The starting design is a 92-residue helical minibinder that lays its first and third helices across the strands of its target, a transposase family protein from Staphylococcus.

Target sequence: MCNDISEILGIKVKNLKITQNLGLHVHKNVQALFYEGQLTYHPSACECCGIKNDNHLIIKHGFRKTNVYMGLIFERPAYLKLKKQRFYCKACQRTFTAETPIFNPDVPSQMRSNA

Starting design: SMLEERAIDALNEAWSRFQDRVENASPAEMRRHAAEFREEAKRIVERNIRRYRREHGSVPESEARFLRSFAEEAARDAREEVEYLIAEELNQ

The two are predicted to dock like this:
């Protein structure tokens, strides 16, 4: 089955997959469109300590869930239930979460990705 | 290794169940779920270590140490996730 929901919606965000159309649900007293998505990638290095990700040094560890407002789709508010991949670094034993600047407009992306 | 892969998969499943339990939970329930996850994570690691020893006669000690540290970090993450969710709710 073709699952190219992102292409149908015109959403082109690196590392983001829209995995399900959850349909219409009442939210804040209006009917809104809800989608489910997943943000994941293969980190080249640990965001915390900077070590290169060699030999499975950075492993996937669950997801952090958040809701993202996507604006109007078909004249209805649309929300994305986003699962952001969590990572664990074997070298520094700390975790970090997959990020994209598009879903964090109130936090500068450069400050978040490489301090 | 098979020990790490099986244990990490089981921990990821437990994390998913933890996240399902905290959805729509009260702050007190969320904190209880994080504490329960901490104990579940410990049990998962020790169970996988025991199973591996039973199946193979010995356990790679560096992997056992890693898994115990990984479970403790996961428990810390669960506590932090709960406190983040509670704080987010209060800021609405």
């Amino acid at each position: 089955m073709c699952n190219d929901i992102s292409e149908i919606l015109g959403i082109k965000v690196k590392n983001l997959k829209i995995t399900q159309n959850l349909g219409l649900h009442v939210h804040k007293n209006v009917q809104a469109l809800f989608y489910e998505g997943q943000l994941t990638y293969h980190p080249s290095a640990c965001e915390c300590c900077g070590i290169k990700n060699d030999n499975h040094l950075i492993i996937k560890h669950g997801f952090r869930k958040t809701n993202v407002y996507m604006g109007l789709i078909f004249e209805r508010p649309a929300y994305l239930k986003l699962k952001k991949q969590r990572f664990y670094c074997k070298a520094c034993q700390r975790t970090f979460t997959a990020e994209t600047p598009i879903f964090n407009p109130d936090v500068p992306s450069q400050m978040r990705s490489n301090a | 290794s098979m020990l790490e892969e099986r244990a990490i998969d089981a921990l990821n499943e437990a994390w998913s169940r933890f996240q399902d339990r905290v959805e729509n939970a009260s702050p007190a329930e969320m904190r209880r779920h994080a504490a329960e996850f901490r104990e579940e994570a410990k049990r998962i690691v020790e169970r996988n270590i025991r199973r591996y020893r039973r199946e193979h006669g010995s356990v790679p000690e560096s992997e056992a140490r890693f898994l115990r540290s990984f479970a403790e970090e996961a428990a810390r993450d669960a506590r932090e996730e709960v406190e983040y969710l509670i704080a987010e709710e209060l800021n609405q």

On binder helix 1, Glu4 and Asp20 form salt bridges with target Lys90 and Lys65, Ile8 rests on target Ile59, and Asn12 and Trp15 hydrogen-bond to the target backbone at Gly62 and Phe63. On helix 3, Phe70 covers target Ile59, His61 and Tyr88, while Asp77 and Glu81 pair with target Arg86 and Arg64. All structures and binding effects here are model predictions, and experiments might show otherwise. Each candidate makes one change to the working design, the best binder up to that point.

The Q19M variant is a keeper, with far better predicted binding than the start. On helix 1, Gln19 hydrogen-bonds to the backbone of target Phe63 and touches target Lys65, whereas Met19 packs against Phe63, which binder Trp15 now also contacts. Nonpolar cover around this aromatic residue appears to be worth more than the lost hydrogen bond.

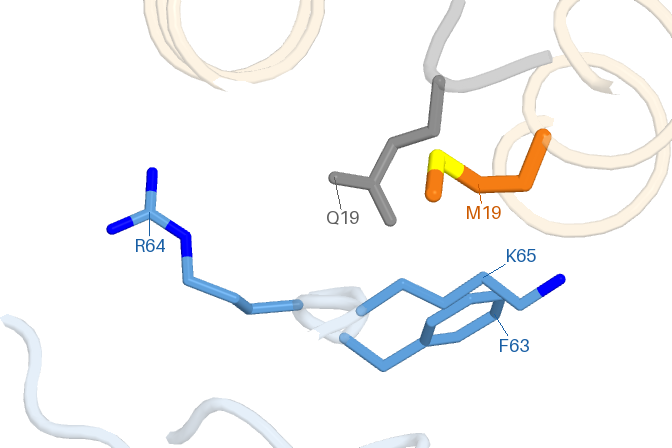
Q19M beside target Phe63, Arg64 and Lys65, with the old side chain in gray, the new one in orange and target residues in blue. Here and below, any dashes link polar atoms that lie close in one sampled model; the text follows the consensus of the predictions, so the two can differ.

The expectation is that E23Q greatly weakens binding, so it is dropped. Glu23, in a binder loop, forms a salt bridge with target Lys65, which Gln23 only grazes. The two side chains are similar in size, pointing to the negative charge as the useful feature.

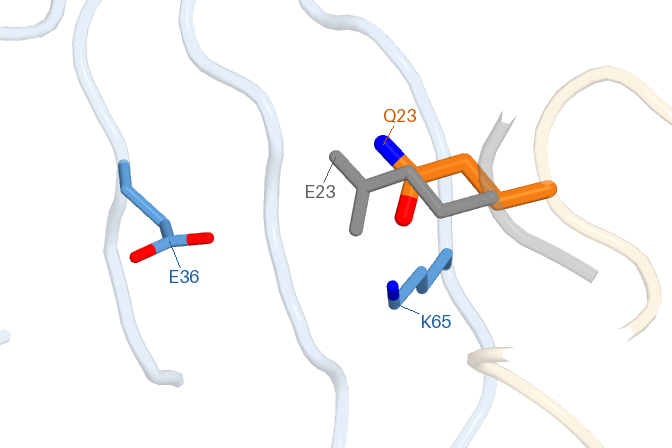
E23Q with target Glu36 and Lys65.

Next to the working design, the W15H variant is predicted to bind far worse. Binder Trp15 lies over target Gly62 and Phe63 and hydrogen-bonds to the Phe63 backbone. With histidine, the binder cannot be placed reliably, so its contacts are unknown; the smaller ring plausibly covers too little of the strand.

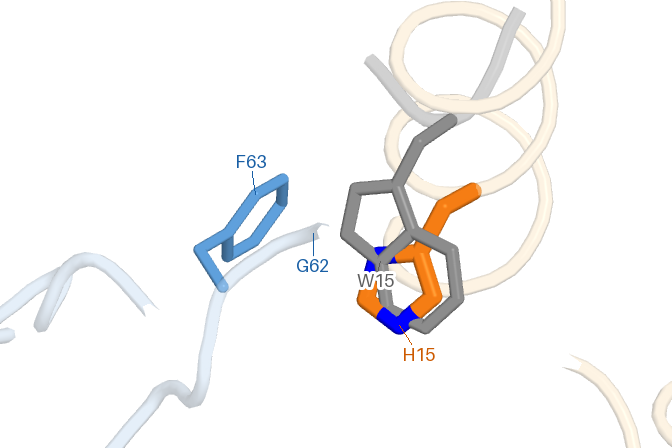
W15H with target Gly62 and Phe63.

The I8E variant is one to drop, as its computed binding is far weaker. Ile8 on helix 1 makes a hydrophobic contact with target Ile59, and glutamate leaves the binding arrangement uncertain. A carboxylate is costly to strip of water and probably suits this nonpolar spot poorly.

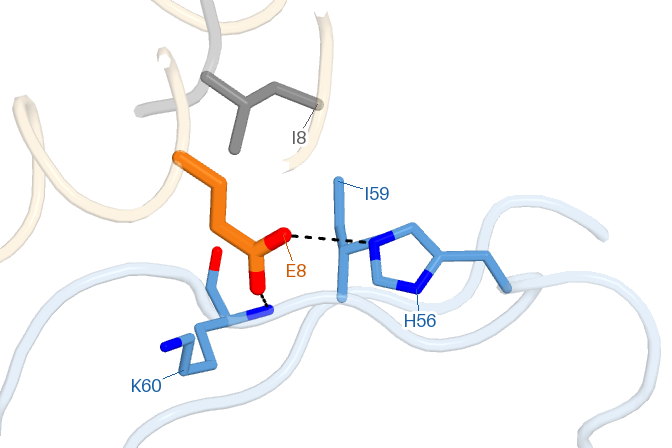
I8E with target His56, Ile59 and Lys60.

E73R is expected to strengthen binding and joins Q19M in the working design. Glu73 on helix 3 hardly reaches target His61, while Arg73 lies against target Tyr88. The longer side chain may offer that ring a better packing surface.

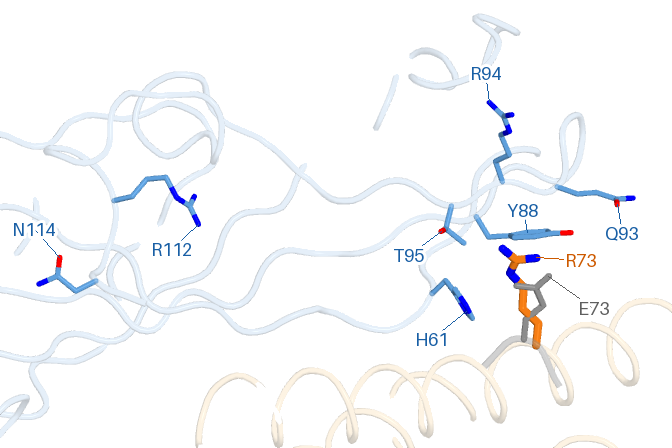
E73R with nearby target residues, including His61, Tyr88, Gln93 and Thr95.

Compared with the working design, the W15Y variant has weaker modelled binding and is set aside. Tyr15 keeps the contact with target Gly62 but loses both the packing and the backbone hydrogen bond at target Phe63. The binder also shifts, and its Asp77 loses the salt bridge to target Arg86, so the cost may extend beyond the changed site.

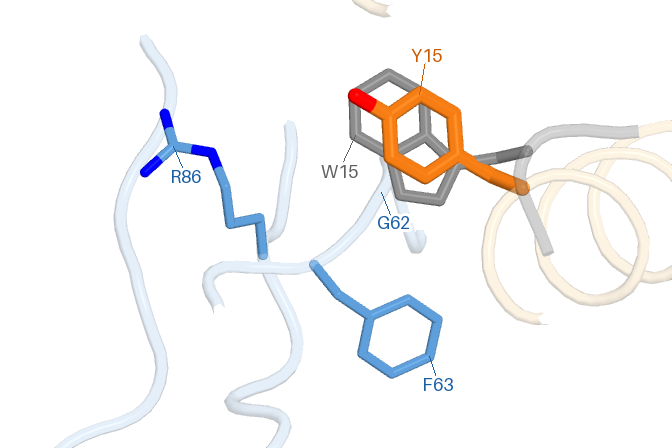
W15Y with target Gly62, Phe63 and Arg86.

The E81S variant is discarded because it is predicted to bind worse. Glu81 on helix 3 pairs with target Arg64, whereas the short, neutral serine makes no lasting target contact. A new salt bridge between binder Glu23 and target Lys81 apparently does not compensate.

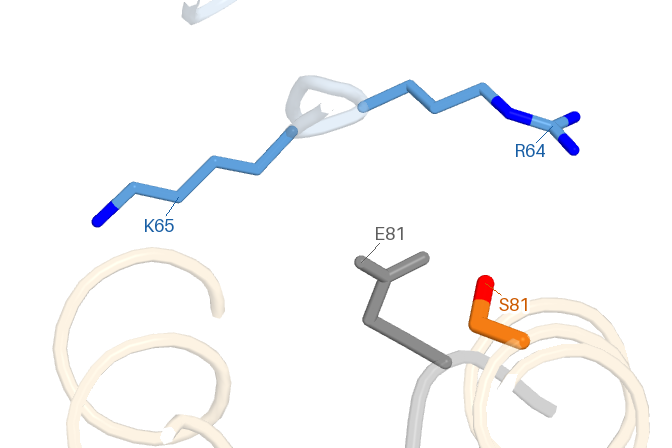
E81S with target Arg64 and Lys65.

The prediction is that F70K weakens binding, so Phe70 stays. Its ring contacts target Ile59, His61 and Tyr88. Lysine keeps the first two and adds hydrogen bonds to target His61 and the Lys60 backbone, but loses Tyr88. Aromatic packing seems to serve this patch better than added polar bonds.

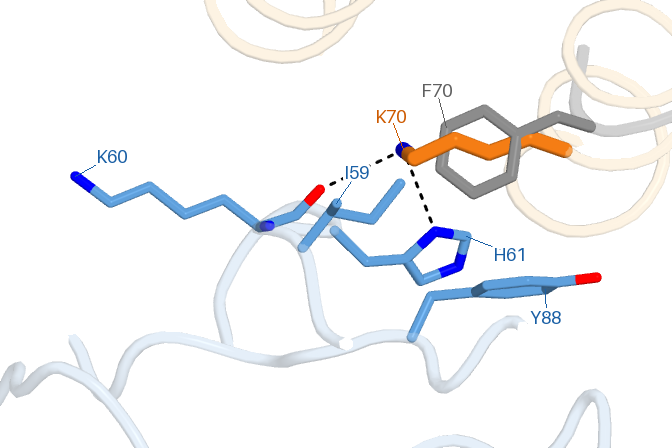
F70K with target Ile59, Lys60, His61 and Tyr88.

Against the working design, the A74K variant is computed to bind worse. Ala74 on helix 3 only brushes target His61. Lysine packs against it, but binder Asp77 loses its packing on target Arg86. A long, positive side chain may be hard to accommodate on this basic face.

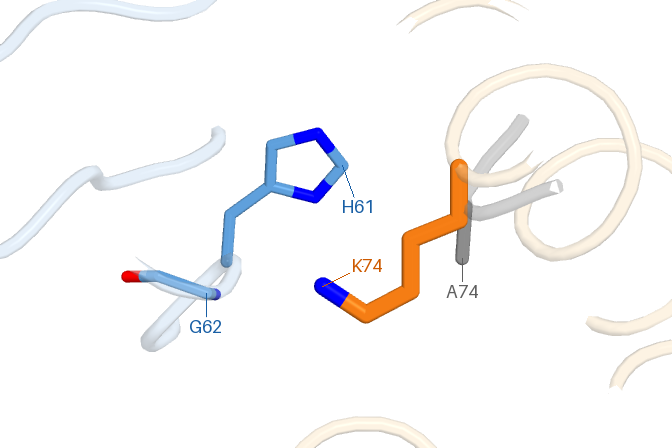
A74K with target His61 and Gly62.

The L85Q variant is carried forward, with better predicted binding. Leu85 on helix 3 has no persistent target contact, whereas the binder's new glutamine hydrogen-bonds to the backbone of target Lys65. Binder Glu23 also gains a salt bridge with target Lys81, and either interaction could contribute.

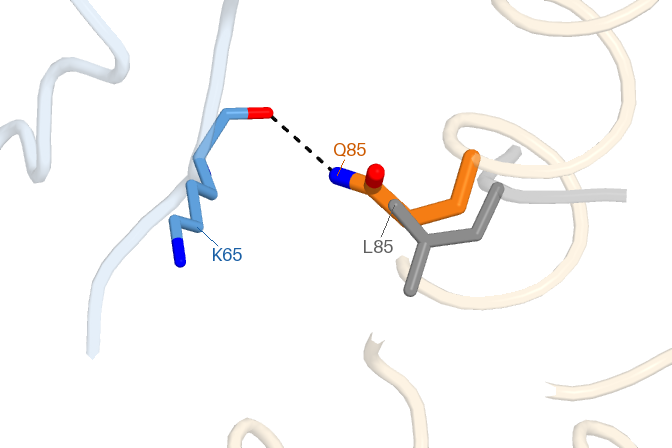
L85Q with target Lys65.

S16A is expected to leave binding about unchanged and is not adopted. Serine and alanine at this helix 1 position both make only glancing contact with target Phe63, suggesting that the hydroxyl adds little in this design.

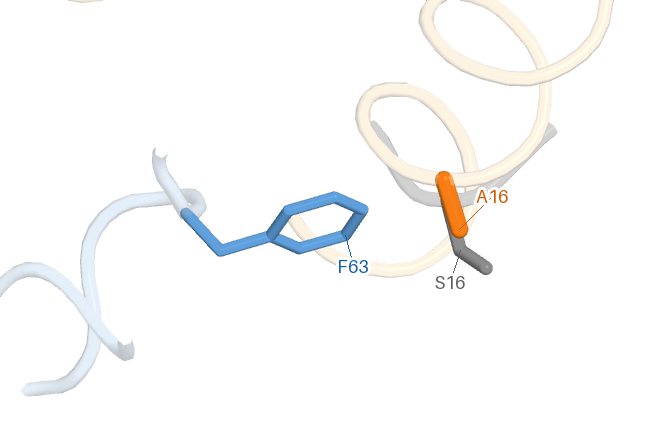
S16A with target Phe63.

Next to the working design, which now includes L85Q, a second W15Y candidate is predicted to bind far worse. This time tyrosine preserves packing on both target Gly62 and Phe63, yet the hydrogen bond to the Phe63 backbone is again missing. That shared loss suggests that the indole NH of binder Trp15 matters along with its broad ring.

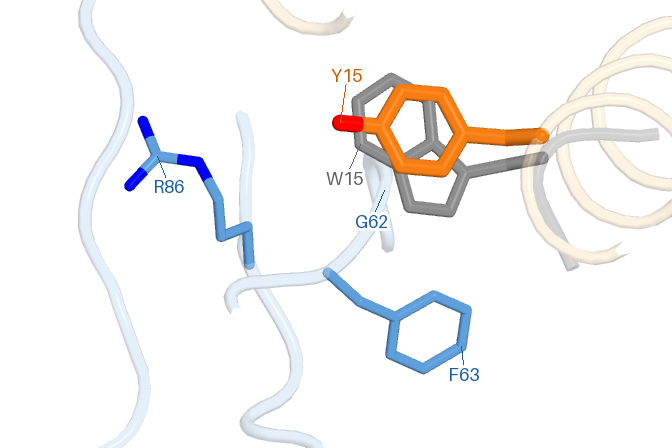
W15Y with target Gly62, Phe63 and Arg86.

The F18L variant is a keeper, as its modelled binding is better. Neither side chain at this helix 1 position holds a target contact. Nearby, binder Ile8 gains packing on target Lys60, and binder Asn12 gains packing on target Phe63 and trades a hydrogen bond to the Lys60 backbone for one to target Gln85. Binder Trp15 and Met19 stop packing on Phe63. The helix may settle differently, but the contacts do not clearly explain the gain.

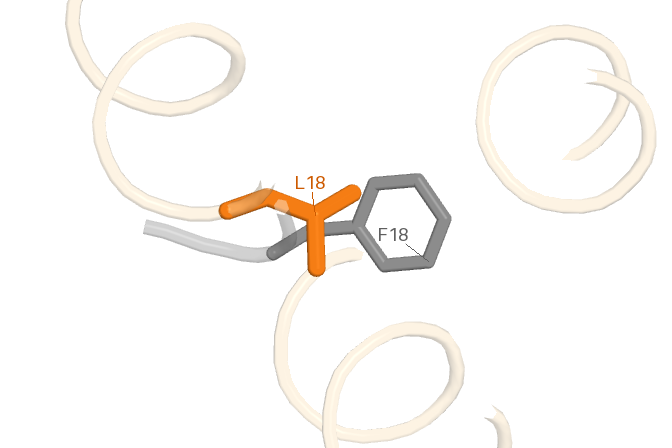
F18L, with no target residue close enough to be drawn.

The expectation is that A74V makes no real difference to binding, so Ala74 remains. Valine turns a marginal contact with target His61 into packing, without evident benefit. Taken with A74K, this suggests that the position tolerates a small nonpolar group better than a long, charged one.

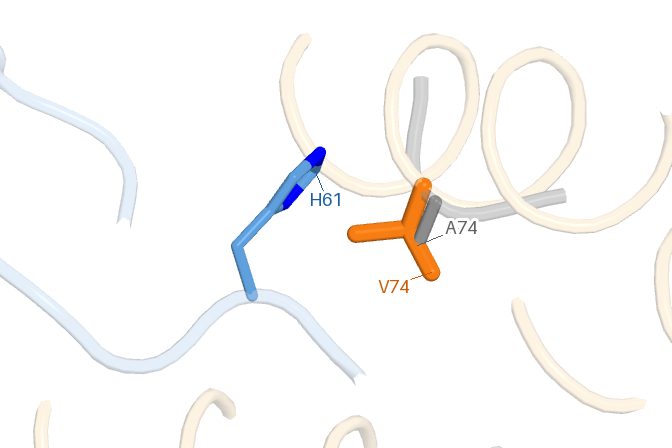
A74V with target His61.

Relative to the working design, the E4K variant is predicted to bind worse. Glu4, near the start of helix 1, forms a salt bridge with target Lys90. Lysine puts a positive charge beside that same residue, probably replacing attraction with repulsion.

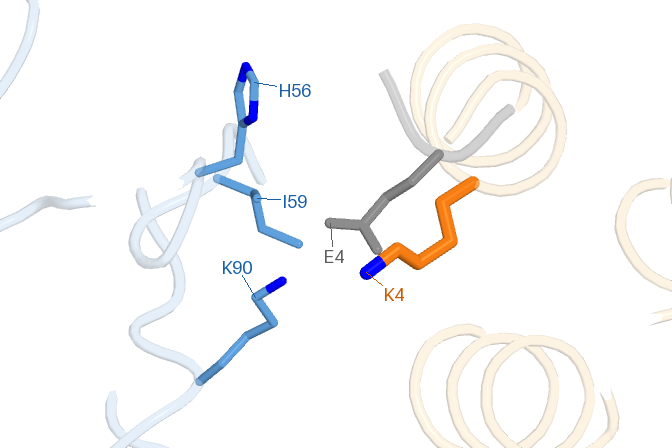
E4K with target His56, Ile59 and Lys90.

The R73L variant brings neither gain nor loss in computed binding, and Arg73 is retained. Both side chains lie against target His61 and Tyr88. The earlier benefit of E73R therefore seems to come from packing or from removing glutamate, with no need for a positive charge.

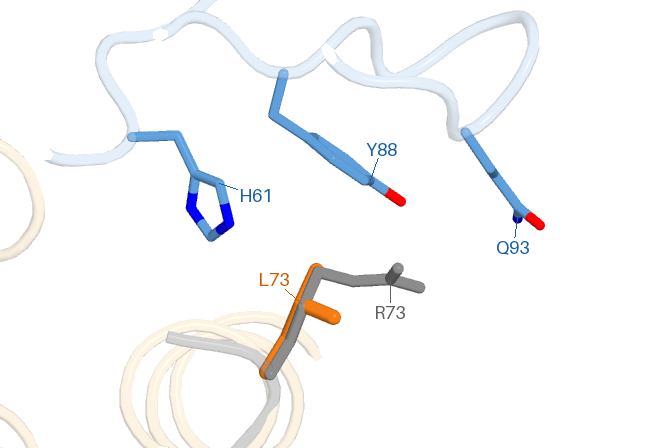
R73L with target His61, Tyr88 and Gln93.

N12K is expected to weaken binding sharply and is rejected. Binder Asn12 fits against target Lys60 and Phe63 and hydrogen-bonds to the target's Gly62 backbone and Gln85. Lysine merely skims Lys60, and binder Ile8, Trp15 and Ser16 each lose a packing contact. Its length and charge likely disturb this closely fitted stretch of helix 1.

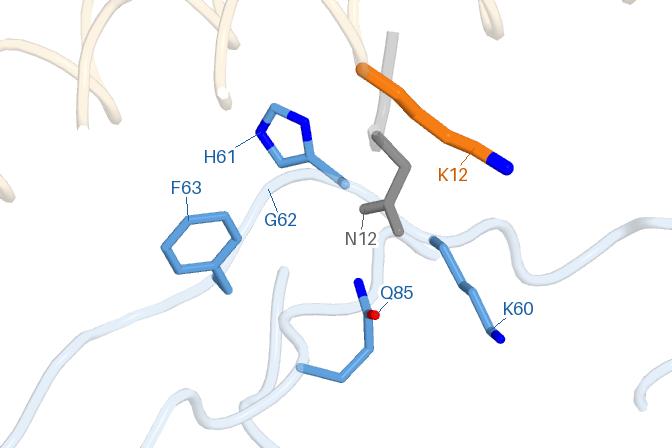
N12K with target Lys60, His61, Gly62, Phe63 and Gln85.

Beside the working design, the N12T variant is predicted to bind about equally well, so Asn12 stays. Threonine loses both hydrogen bonds but still contacts target Phe63, while binder Trp15 and Phe66 gain packing on target Phe63 and Tyr88, respectively. A compact, neutral side chain may matter more here than those particular bonds.

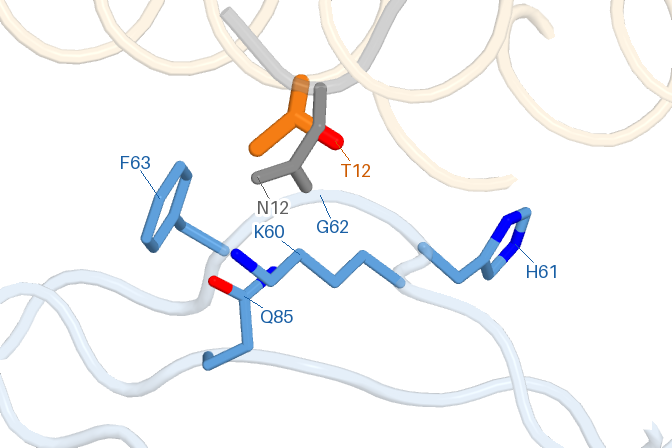
N12T with target Lys60, His61, Gly62, Phe63 and Gln85.

The best design of the series is F18L/Q19M/E73R/L85Q, which has a confidently modelled interface and is predicted to bind far better than the start.

Its sequence is: SMLEERAIDALNEAWSRLMDRVENASPAEMRRHAAEFREEAKRIVERNIRRYRREHGSVPESEARFLRSFAERAARDAREEVEYQIAEELNQ

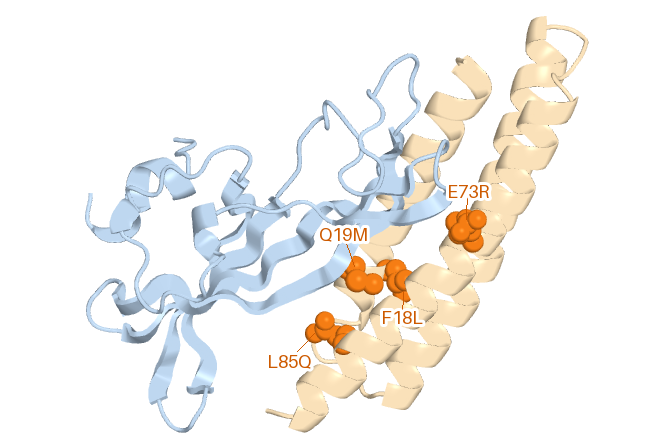
The whole final complex, with the target in pale blue, the binder in pale orange and the side chains that differ from the start as orange spheres.

Overall, the predictions favor a binder that covers the target strand from Ile59 to Phe63, and neighboring Tyr88, with largely nonpolar side chains. Binder Ile8, Trp15 and Phe70 carry this center, with tryptophan also bonding to the target backbone. Around them, the binder does best with methionine over glutamine at 19, arginine or leucine at 73, a compact neutral residue at 12 and a small nonpolar one at 74. Leucine at 18 seems to help indirectly, and glutamine is preferred to leucine at 85, although its hydrogen bond does not persist in the final model.

At the edges, the predictions favor acidic residues facing the target's basic ones: binder Glu4 opposite Lys90, Glu23 opposite Lys65 and Lys81, and Glu81 opposite Arg64 and Arg86. They disfavor neutralizing or reversing these charges, replacing Trp15 with a smaller ring, and placing glutamate at binder position 8 or lysine at 12, 70 or 74.